# A nanobody against an FHA domain-containing protein from Agromyces

An arginine stands out on one strand of this site, offering a binder a positive charge, a long side chain to lie against and a backbone to pair with. It belongs to the target, an FHA domain-containing protein from Agromyces, and the binder is a nanobody. All structures and outcomes here come from computational prediction, with nothing measured at the bench.

Target sequence: MPAPPGFTPEPAPAAQPVSAPSARPAPAVAWRLRTSVGGEIIVAGRVVLGRAPTAADAGPGGIAVPLHDPERTVSKVHAIVMADGDALVVTDANSTNGVAVRGADGTSVSVPPGGSVRVPAGTVLELGRFELAVEGPQGVTR

Starting nanobody: DVQLVESGGGLVQPGGSLRLSCAASESITDSNTMAWYRQGPGEQRELVAVILGGGIEIYADSVKGRFTISRDNAKNMVYLLMSNLRPEDTAVYYCNRGNKDPWGQGTQVTVSS

A model of the two together, with the target as the first chain:
């Protein structure tokens, strides 16, 4: 029989907080948005989407990504996306035609103007009529 | 017309929990989209949670990790389990089929600070 390991010989007199209940932080992963025209947008931080967003619209540390929308339903600054763990946070930037999520029954549910929702992978976003498929990151592979 | 009746609201202390119920007059299935909205004093009605046809659940960022939408198709019921409630969650809560008329009367949730 292998010997049992000894118990720790010195308990810490001032215990540090032992940890959050969810022991391990999730690894940093990048989210992916697939556009209706086949393009791909990588979301690792704050990304501002629109027909013609500027770096000023994205703010410090953010990235402005223009969408090619020949139907002109996308506002110049339409939506902001940001990765947050197991969800992508999508904010409507008070766009003219709004942001919505679409279900398998064809129902589109609008994000309130200026509002934010958390979407998982598999969600289809509508920025006006421009569609983005949310392709989330892979989880940690053991 | 589908009739939707909300219930389960009430007065609760911060940090408390409530489960809201929505009874539908017609059958609902996993392919139907169902949503919860809320309207606070002087505010516009806002989306809280949606369970899309196909089962994807979407939540407003403001309720991150605190609210859970679910349904029981055998009972024609949709639920919103609210935990760790805060004063800013005070509102009339409505269920709906995706921001479509008609709306029910809603159920009042009051979280006293």
């Amino acid at each position: 029989m292998p010997a049992p390991p000894g118990f720790t010989p010195e308990p810490a007199p001032a215990a540090q907080p032992v940890s959050a209940p969810s022991a391990r932080p999730a690894p940093a992963v990048a989210w992916r948005l697939r556009t209706s025209v086949g393009g791909e947008i990588i979301v690792a931080g704050r990304v501002v989407l629109g027909r013609a967003p500027t770096a000023a619209d994205a703010g410090p540390g953010g990235i402005a990504v223009p969408l090619h929308d020949p139907e002109r339903t996308v506002s110049k600054v339409h939506a902001i996306v940001m990765a947050d763990g197991d969800a992508l946070v999508v904010t409507d930037a008070n766009s003219t035609n709004g942001v919505a999520v679409r279900g398998a029954d064809g129902t589109s549910v609008s994000v309130p103007p200026g509002g934010s929702v958390r979407v998982p992978a598999g969600t289809v976003l509508e920025l006006g009529r421009f569609e983005l498929a949310v392709e989330g990151p892979q989880g940690v592979t053991r | 017309d589908v009739q939707l009746v909300e219930s389960g609201g009430g007065l609760v202390q911060p940090g408390g929990s409530l489960r809201l119920s929505c009874a539908a007059s017609e059958s609902i299935t996993d392919s139907n989209t169902m949503a919860w909205y809320r309207q606070g004093p002087g505010e516009q009605r806002e989306l809280v949670a949606v369970i899309l046809g196909g089962g994807i659940e979407i939540y407003a960022d403001s309720v991150k990790g605190r609210f859970t939408i679910s349904r029981d198709n055998a009972k024609n019921m949709v639920y919103l389990l609210m935990s760790n409630l805060r004063p800013e969650d005070t509102a009339v809560y409505y269920c709906n089929r995706g921001n479509k008329d008609p709306w029910g009367q809603g159920t009042q949730v009051t979280v006293s600070s």

Numbering runs sequentially along each chain, with no antibody scheme; the nanobody residues discussed all fall below 65 and the target residues above 80.

The arginine is Arg118. At the start, the nanobody's Tyr59 pairs with its backbone, while framework Asp61 forms a salt bridge with it and Lys64 forms another with target Asp84. CDR2 covers a hydrophobic patch of target valines, and CDR1 reaches Thr107. Each mutant is built on the running best and compared with it.

## The valine patch and the CDR1 edge

The first mutant changes Ile58 to Met and Tyr59 to Phe. Ile58 sits on the target's Val101, Val117 and Val119, beside the backbone hydrogen bond from Tyr59 to Arg118. The predicted effect is negative, and no reliable pose emerges. Flexible methionine may fit the valines less well than a branched side chain, but the two substitutions cannot be separated.

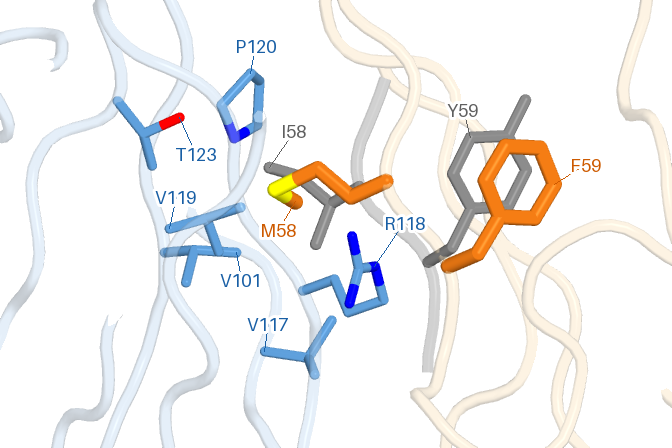
Ile58 to Met and Tyr59 to Phe near Val101, Val117, Arg118 and Val119, with old side chains gray, new ones orange and target residues blue. Throughout, dashed lines are the polar contacts of just the one model drawn; a bond that most other predictions lack is treated as absent in the text.

Next come Leu52 to Gly and Ile58 to Phe, replacing a leucine that rests on target Gly103 along with the same isoleucine. This mutant is predicted to bind far worse. Its placement is uncertain, and either the lost side chain at 52 or a ring crowding the valines could be responsible.

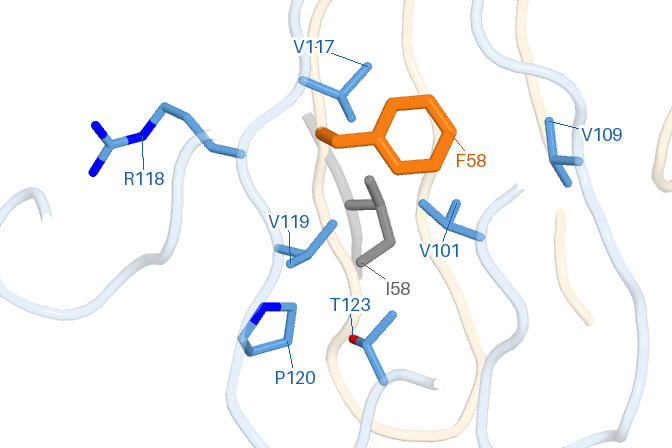
Ile58 to Phe beside the target's Val101, Val117 and Val119.

In CDR1, Asn32 to Asp is paired with Thr33 to Pro. Asn32 has no consistent partner, while Thr33 lies against target Thr107. The modelled interface deteriorates, leaving no trustworthy pose. Proline restricts the backbone and removes its amide hydrogen, and aspartate adds charge near target Asp105; either might be unwelcome.

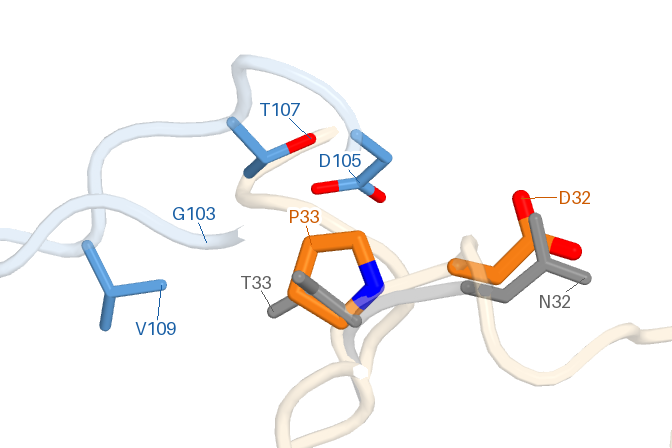
Asn32 to Asp and Thr33 to Pro, overlaid on the earlier pose near target Asp105 and Thr107.

## Around Pro120, Asp105 and Arg118

Ile56 to Met and Tyr59 to Thr alter the residue touching target Pro120 and the one pairing with Arg118. The mutant is predicted to bind better and becomes the running best. Met56 still meets Pro120 and Thr59 keeps the backbone bond, so these contacts explain little, and neither substitution can claim the gain alone.

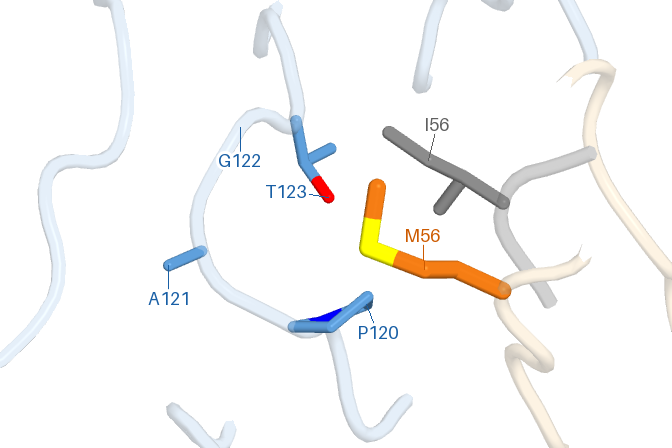
Ile56 to Met by the target's Pro120, Ala121, Gly122 and Thr123.

Thr33 to Ile is tried alone. In the running best, this threonine touches Thr107 and hydrogen-bonds to target Asp105 through both backbone and side chain. The predicted effect is strongly negative, with no dependable pose. Isoleucine trades the hydroxyl for a larger nonpolar group, which probably fits poorly in a tight spot beside a carboxylate.

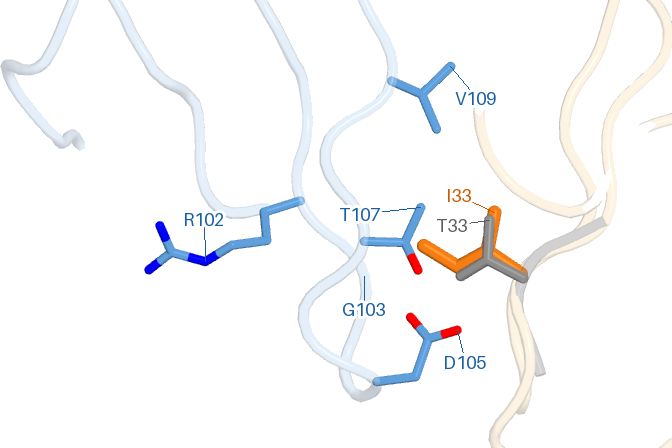
Thr33 to Ile, overlaid on the earlier pose near target Gly103, Asp105 and Thr107.

Another mutant combines Glu57 to Lys with Thr59 to Phe. Glu57 only grazes Arg118 and Pro120, and Thr59 holds the backbone pairing. The modelled interface is essentially unchanged, so neither is kept. Lys57 stays just as peripheral and Phe59 preserves the bond. Since phenylalanine is tolerated here, Met58 looks the likelier problem in the first mutant, although the backgrounds differ.

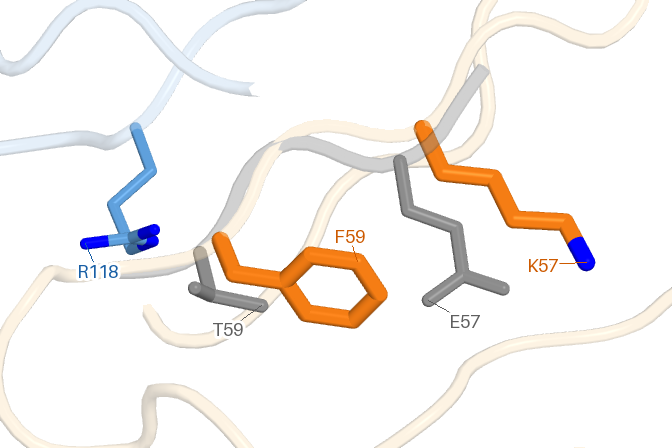
Glu57 to Lys and Thr59 to Phe beside target Arg118.

Thr59 to Ile tests the residue paired with Arg118 by itself. This one is predicted to bind worse. The backbone hydrogen bond disappears, and Ile59 merely brushes Val117 and Arg118. That loss plausibly accounts for the result, though why isoleucine disturbs a pairing that phenylalanine allows is unclear.

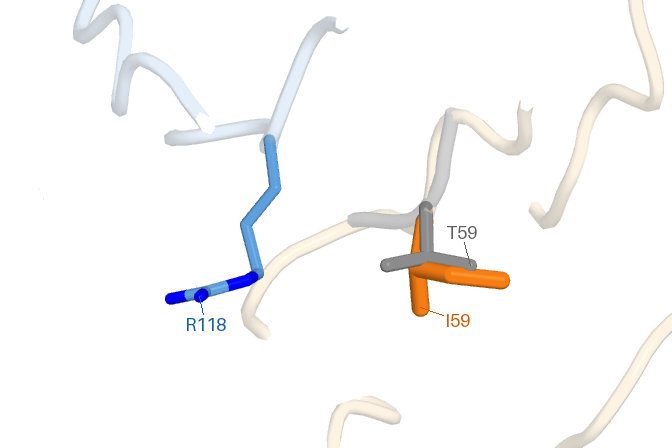
Thr59 to Ile next to target Arg118.

Thr33 to Ala arrives together with Leu52 to Phe. Thr33 has its bonds to Asp105 and its contact with Thr107, while Leu52 now scarcely reaches Arg102 and Gly103. The modelled interface improves, and both substitutions enter the running best. Phe52 spreads across Val101, Arg102, Gly103, Asp105, Thr107 and Val109. Ala33 keeps only the Thr107 contact, but the nanobody's Gly53 and Ser31 gain backbone bonds to Asp105 and Thr107, respectively. The smaller residue may make room for the ring, though the credit belongs to the pair.

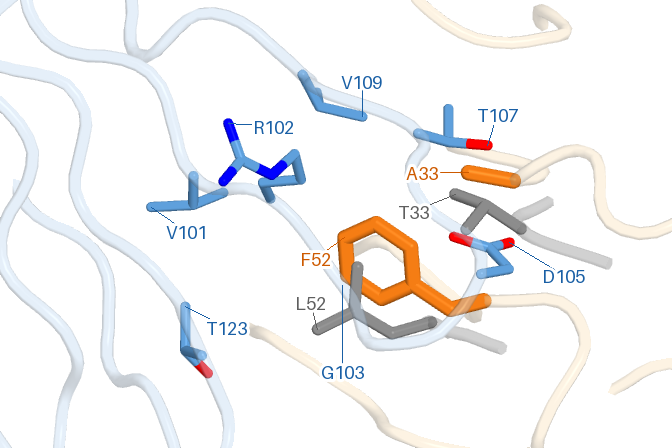
Leu52 to Phe and Thr33 to Ala against target Val101, Arg102, Gly103, Asp105, Thr107 and Val109.

## The strands beneath CDR2

Ile58 to Val removes one carbon from the side chain on Val101, Val117 and Val119. The predicted effect is positive, and Val58 is carried forward. It touches the same three valines, while Ala33 gains a backbone bond to Asp105 and Ser31 loses its bond to Thr107. A compact side chain may let the surfaces settle together, which would also fit the poorer predictions for mutants containing Met58 or Phe58.

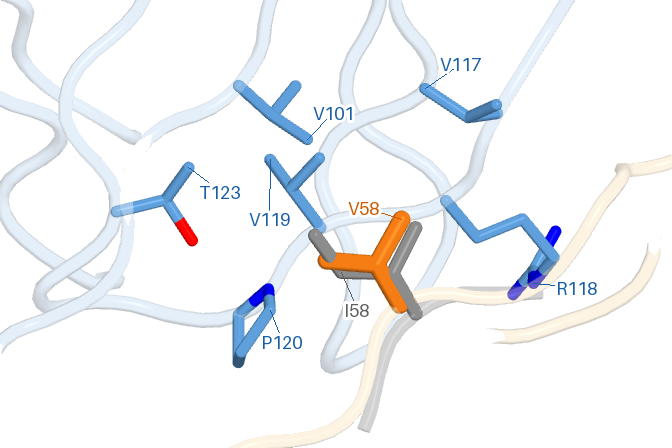
Ile58 to Val over the target's Val101, Val117 and Val119.

With Thr59 to Arg, the position bonded to the backbone of Arg118 takes on a positive charge. The modelled interface deteriorates. The bond survives, although Phe52 loses touch with Val101. Repulsion between the arginines is conceivable, but the contacts do not establish it.

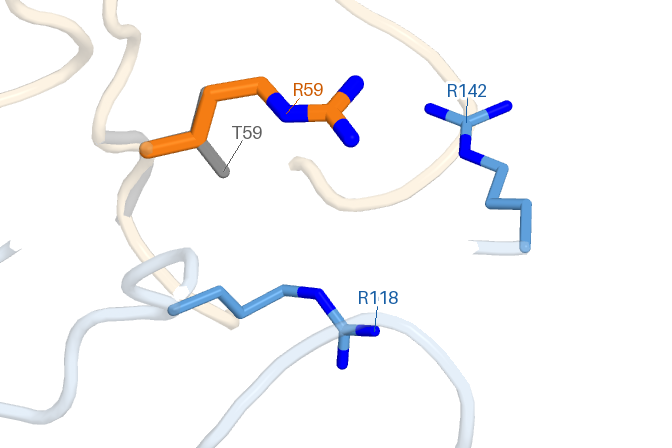
Thr59 to Arg with the target's Arg118 and Arg142.

Phe52 to Gly strips away the ring lying across the target from Val101 to Val109. The mutant is predicted to bind much worse and has no convincing pose. Glycine presumably leaves that surface uncovered and loosens CDR2, which suggests that it contributed to the earlier loss when paired with Phe58.

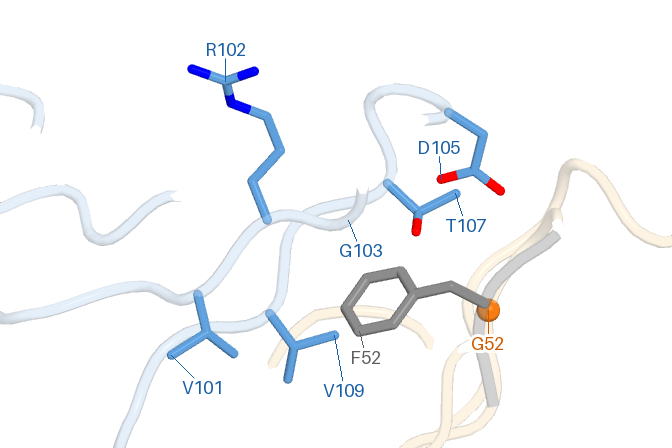
Phe52 to Gly near target Val101, Gly103, Thr107 and Val109.

Phe52 to Asn puts a small amide on that same stretch. The predicted effect is again strongly negative, and the nanobody cannot be placed with confidence. Asparagine is probably too short and polar to cover the valines and the exposed face of Gly103.

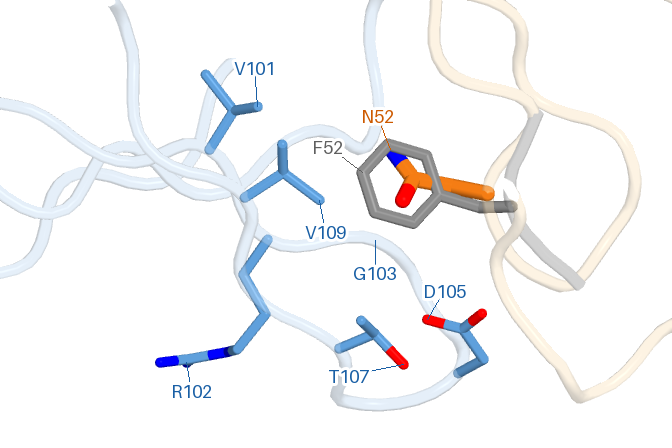
Phe52 to Asn, overlaid on the earlier pose by target Val101, Gly103, Thr107 and Val109.

## The CDR2 tip and its neighbours

Gly53 to Asn adds a side chain where the nanobody's backbone bonds to Asp105. Predicted binding stays about level, and glycine remains. Asn53 keeps the bond and also leans on Asp105, but Ala33 loses its own bond to that aspartate, so the changes may cancel.

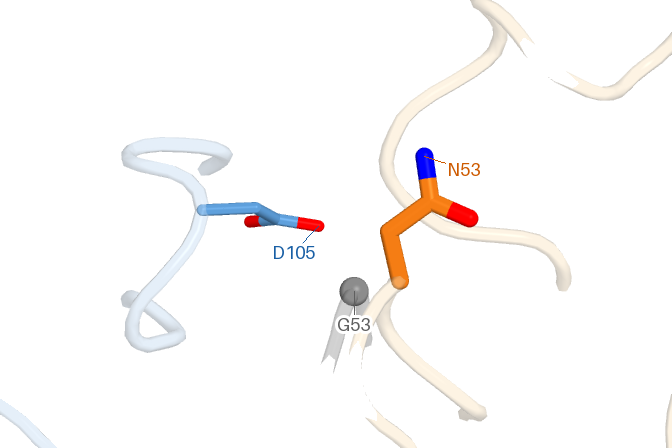
Gly53 to Asn beside target Asp105.

Met56 to Leu replaces a side chain that now touches target Pro120 and Thr123. The modelled interface improves, making this the running best. Leu56 lies on Pro120 and Gly122, while Phe52 gives up its Val101 contact. Leucine has fewer rotatable bonds than methionine and may nestle against this loop at less cost.

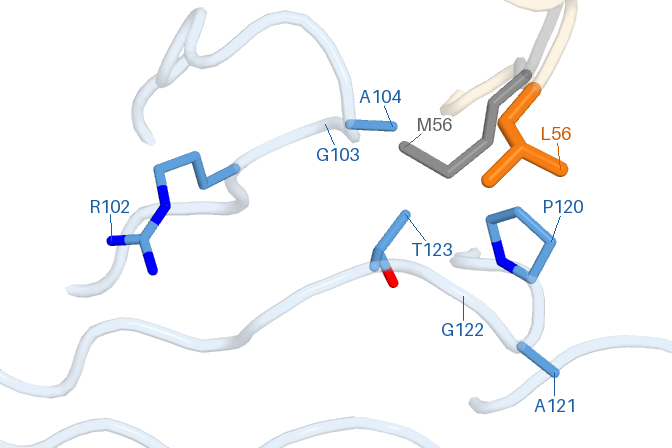
Met56 to Leu near the target's Pro120, Gly122 and Thr123.

Phe52 to Leu restores the original residue where the ring covers Arg102, Gly103, Asp105, Thr107 and Val109. The predicted effect is roughly neutral, and Phe52 stays. Leu52 touches only Val101 and Arg102, but CDR1 adjusts: Ser31 and Ala33 form backbone bonds with Thr107, and Ala33 releases Asp105. In this background, a sizeable hydrophobic side chain seems sufficient, aromatic or not.

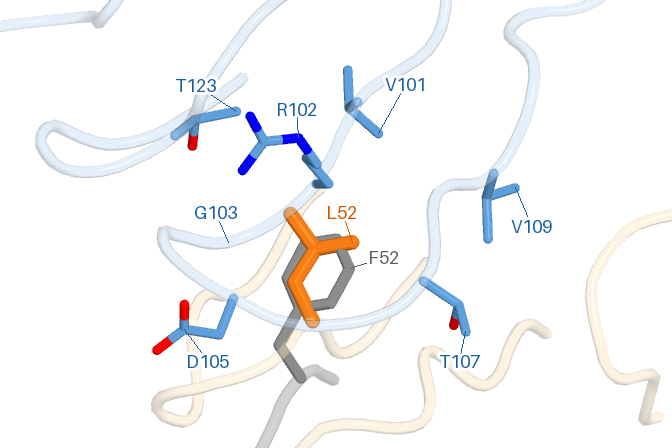
Phe52 to Leu near target Val101, Arg102, Gly103 and Thr107.

Val50 to Ile enlarges a residue resting on target Val109. The mutant is predicted to bind about as well, and the running best stands. Ile50 still touches Val109 while Phe52 no longer does, so the extra carbon may simply take over its neighbour's contact.

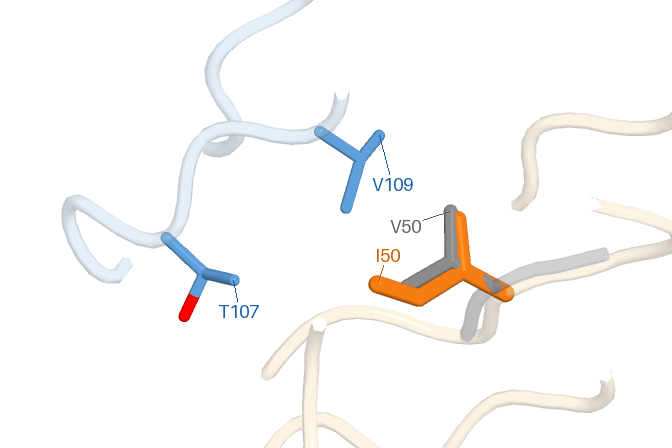
Val50 to Ile beside target Thr107 and Val109.

Phe52 to Tyr adds a hydroxyl to the ring lying between Arg102 and Val109. This mutant is predicted to bind worse and is set aside. Yet Tyr52 retains all the ring's partners, reaches Val101 and hydrogen-bonds to its backbone. Burying the hydroxyl may cost more than that bond repays; the contacts alone would not suggest a loss.

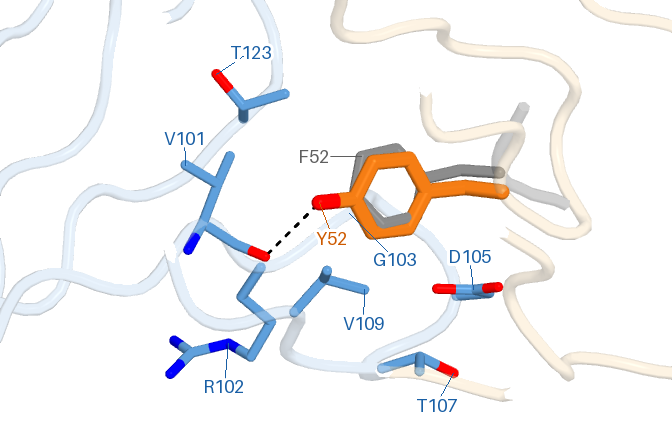
Phe52 to Tyr against target Val101, Arg102, Gly103, Asp105, Thr107 and Val109.

## The interface as a whole

The best design overall carries Thr33 to Ala, Leu52 to Phe, Ile56 to Leu, Ile58 to Val and Tyr59 to Thr. It is predicted to bind far better than the starting nanobody, and its interface is modelled with confidence.

Final nanobody: DVQLVESGGGLVQPGGSLRLSCAASESITDSNAMAWYRQGPGEQRELVAVIFGGGLEVTADSVKGRFTISRDNAKNMVYLLMSNLRPEDTAVYYCNRGNKDPWGQGTQVTVSS

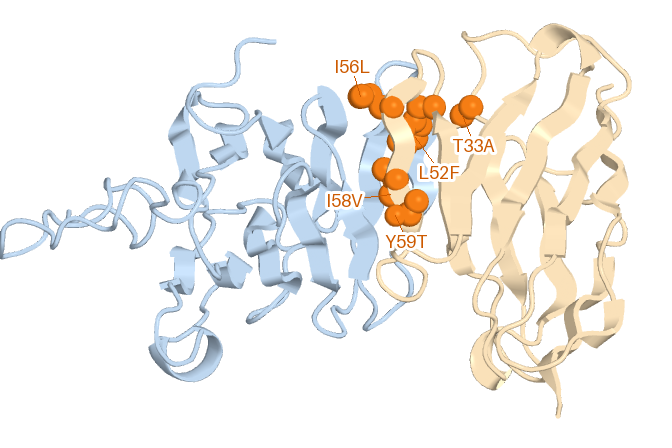
The whole final complex, with the target pale blue, the nanobody pale orange and side chains that differ from the start as orange spheres.

For this target, the predictions favor closely fitted hydrophobic side chains bordered by backbone hydrogen bonds. Nanobody position 52 needs nonpolar bulk, phenylalanine or leucine, over the strand bearing Arg102. Position 58 does best with compact valine against Val117 and Val119, position 56 with leucine on Pro120, and position 50 accepts valine or isoleucine on Val109.

At the edges, they favor a small residue at 33, with the backbones of Ala33 and Gly53 bonding to Asp105, and threonine at 59 pairing with Arg118. The salt bridges from Asp61 to Arg118 and Lys64 to Asp84 are present at both start and finish, though neither nanobody residue is ever substituted.

The predictions argue against glycine, asparagine or tyrosine at 52, isoleucine at 33, and isoleucine or arginine at 59. Proline at 33 and methionine or phenylalanine at 58 are also suspect, but each appears only alongside another substitution.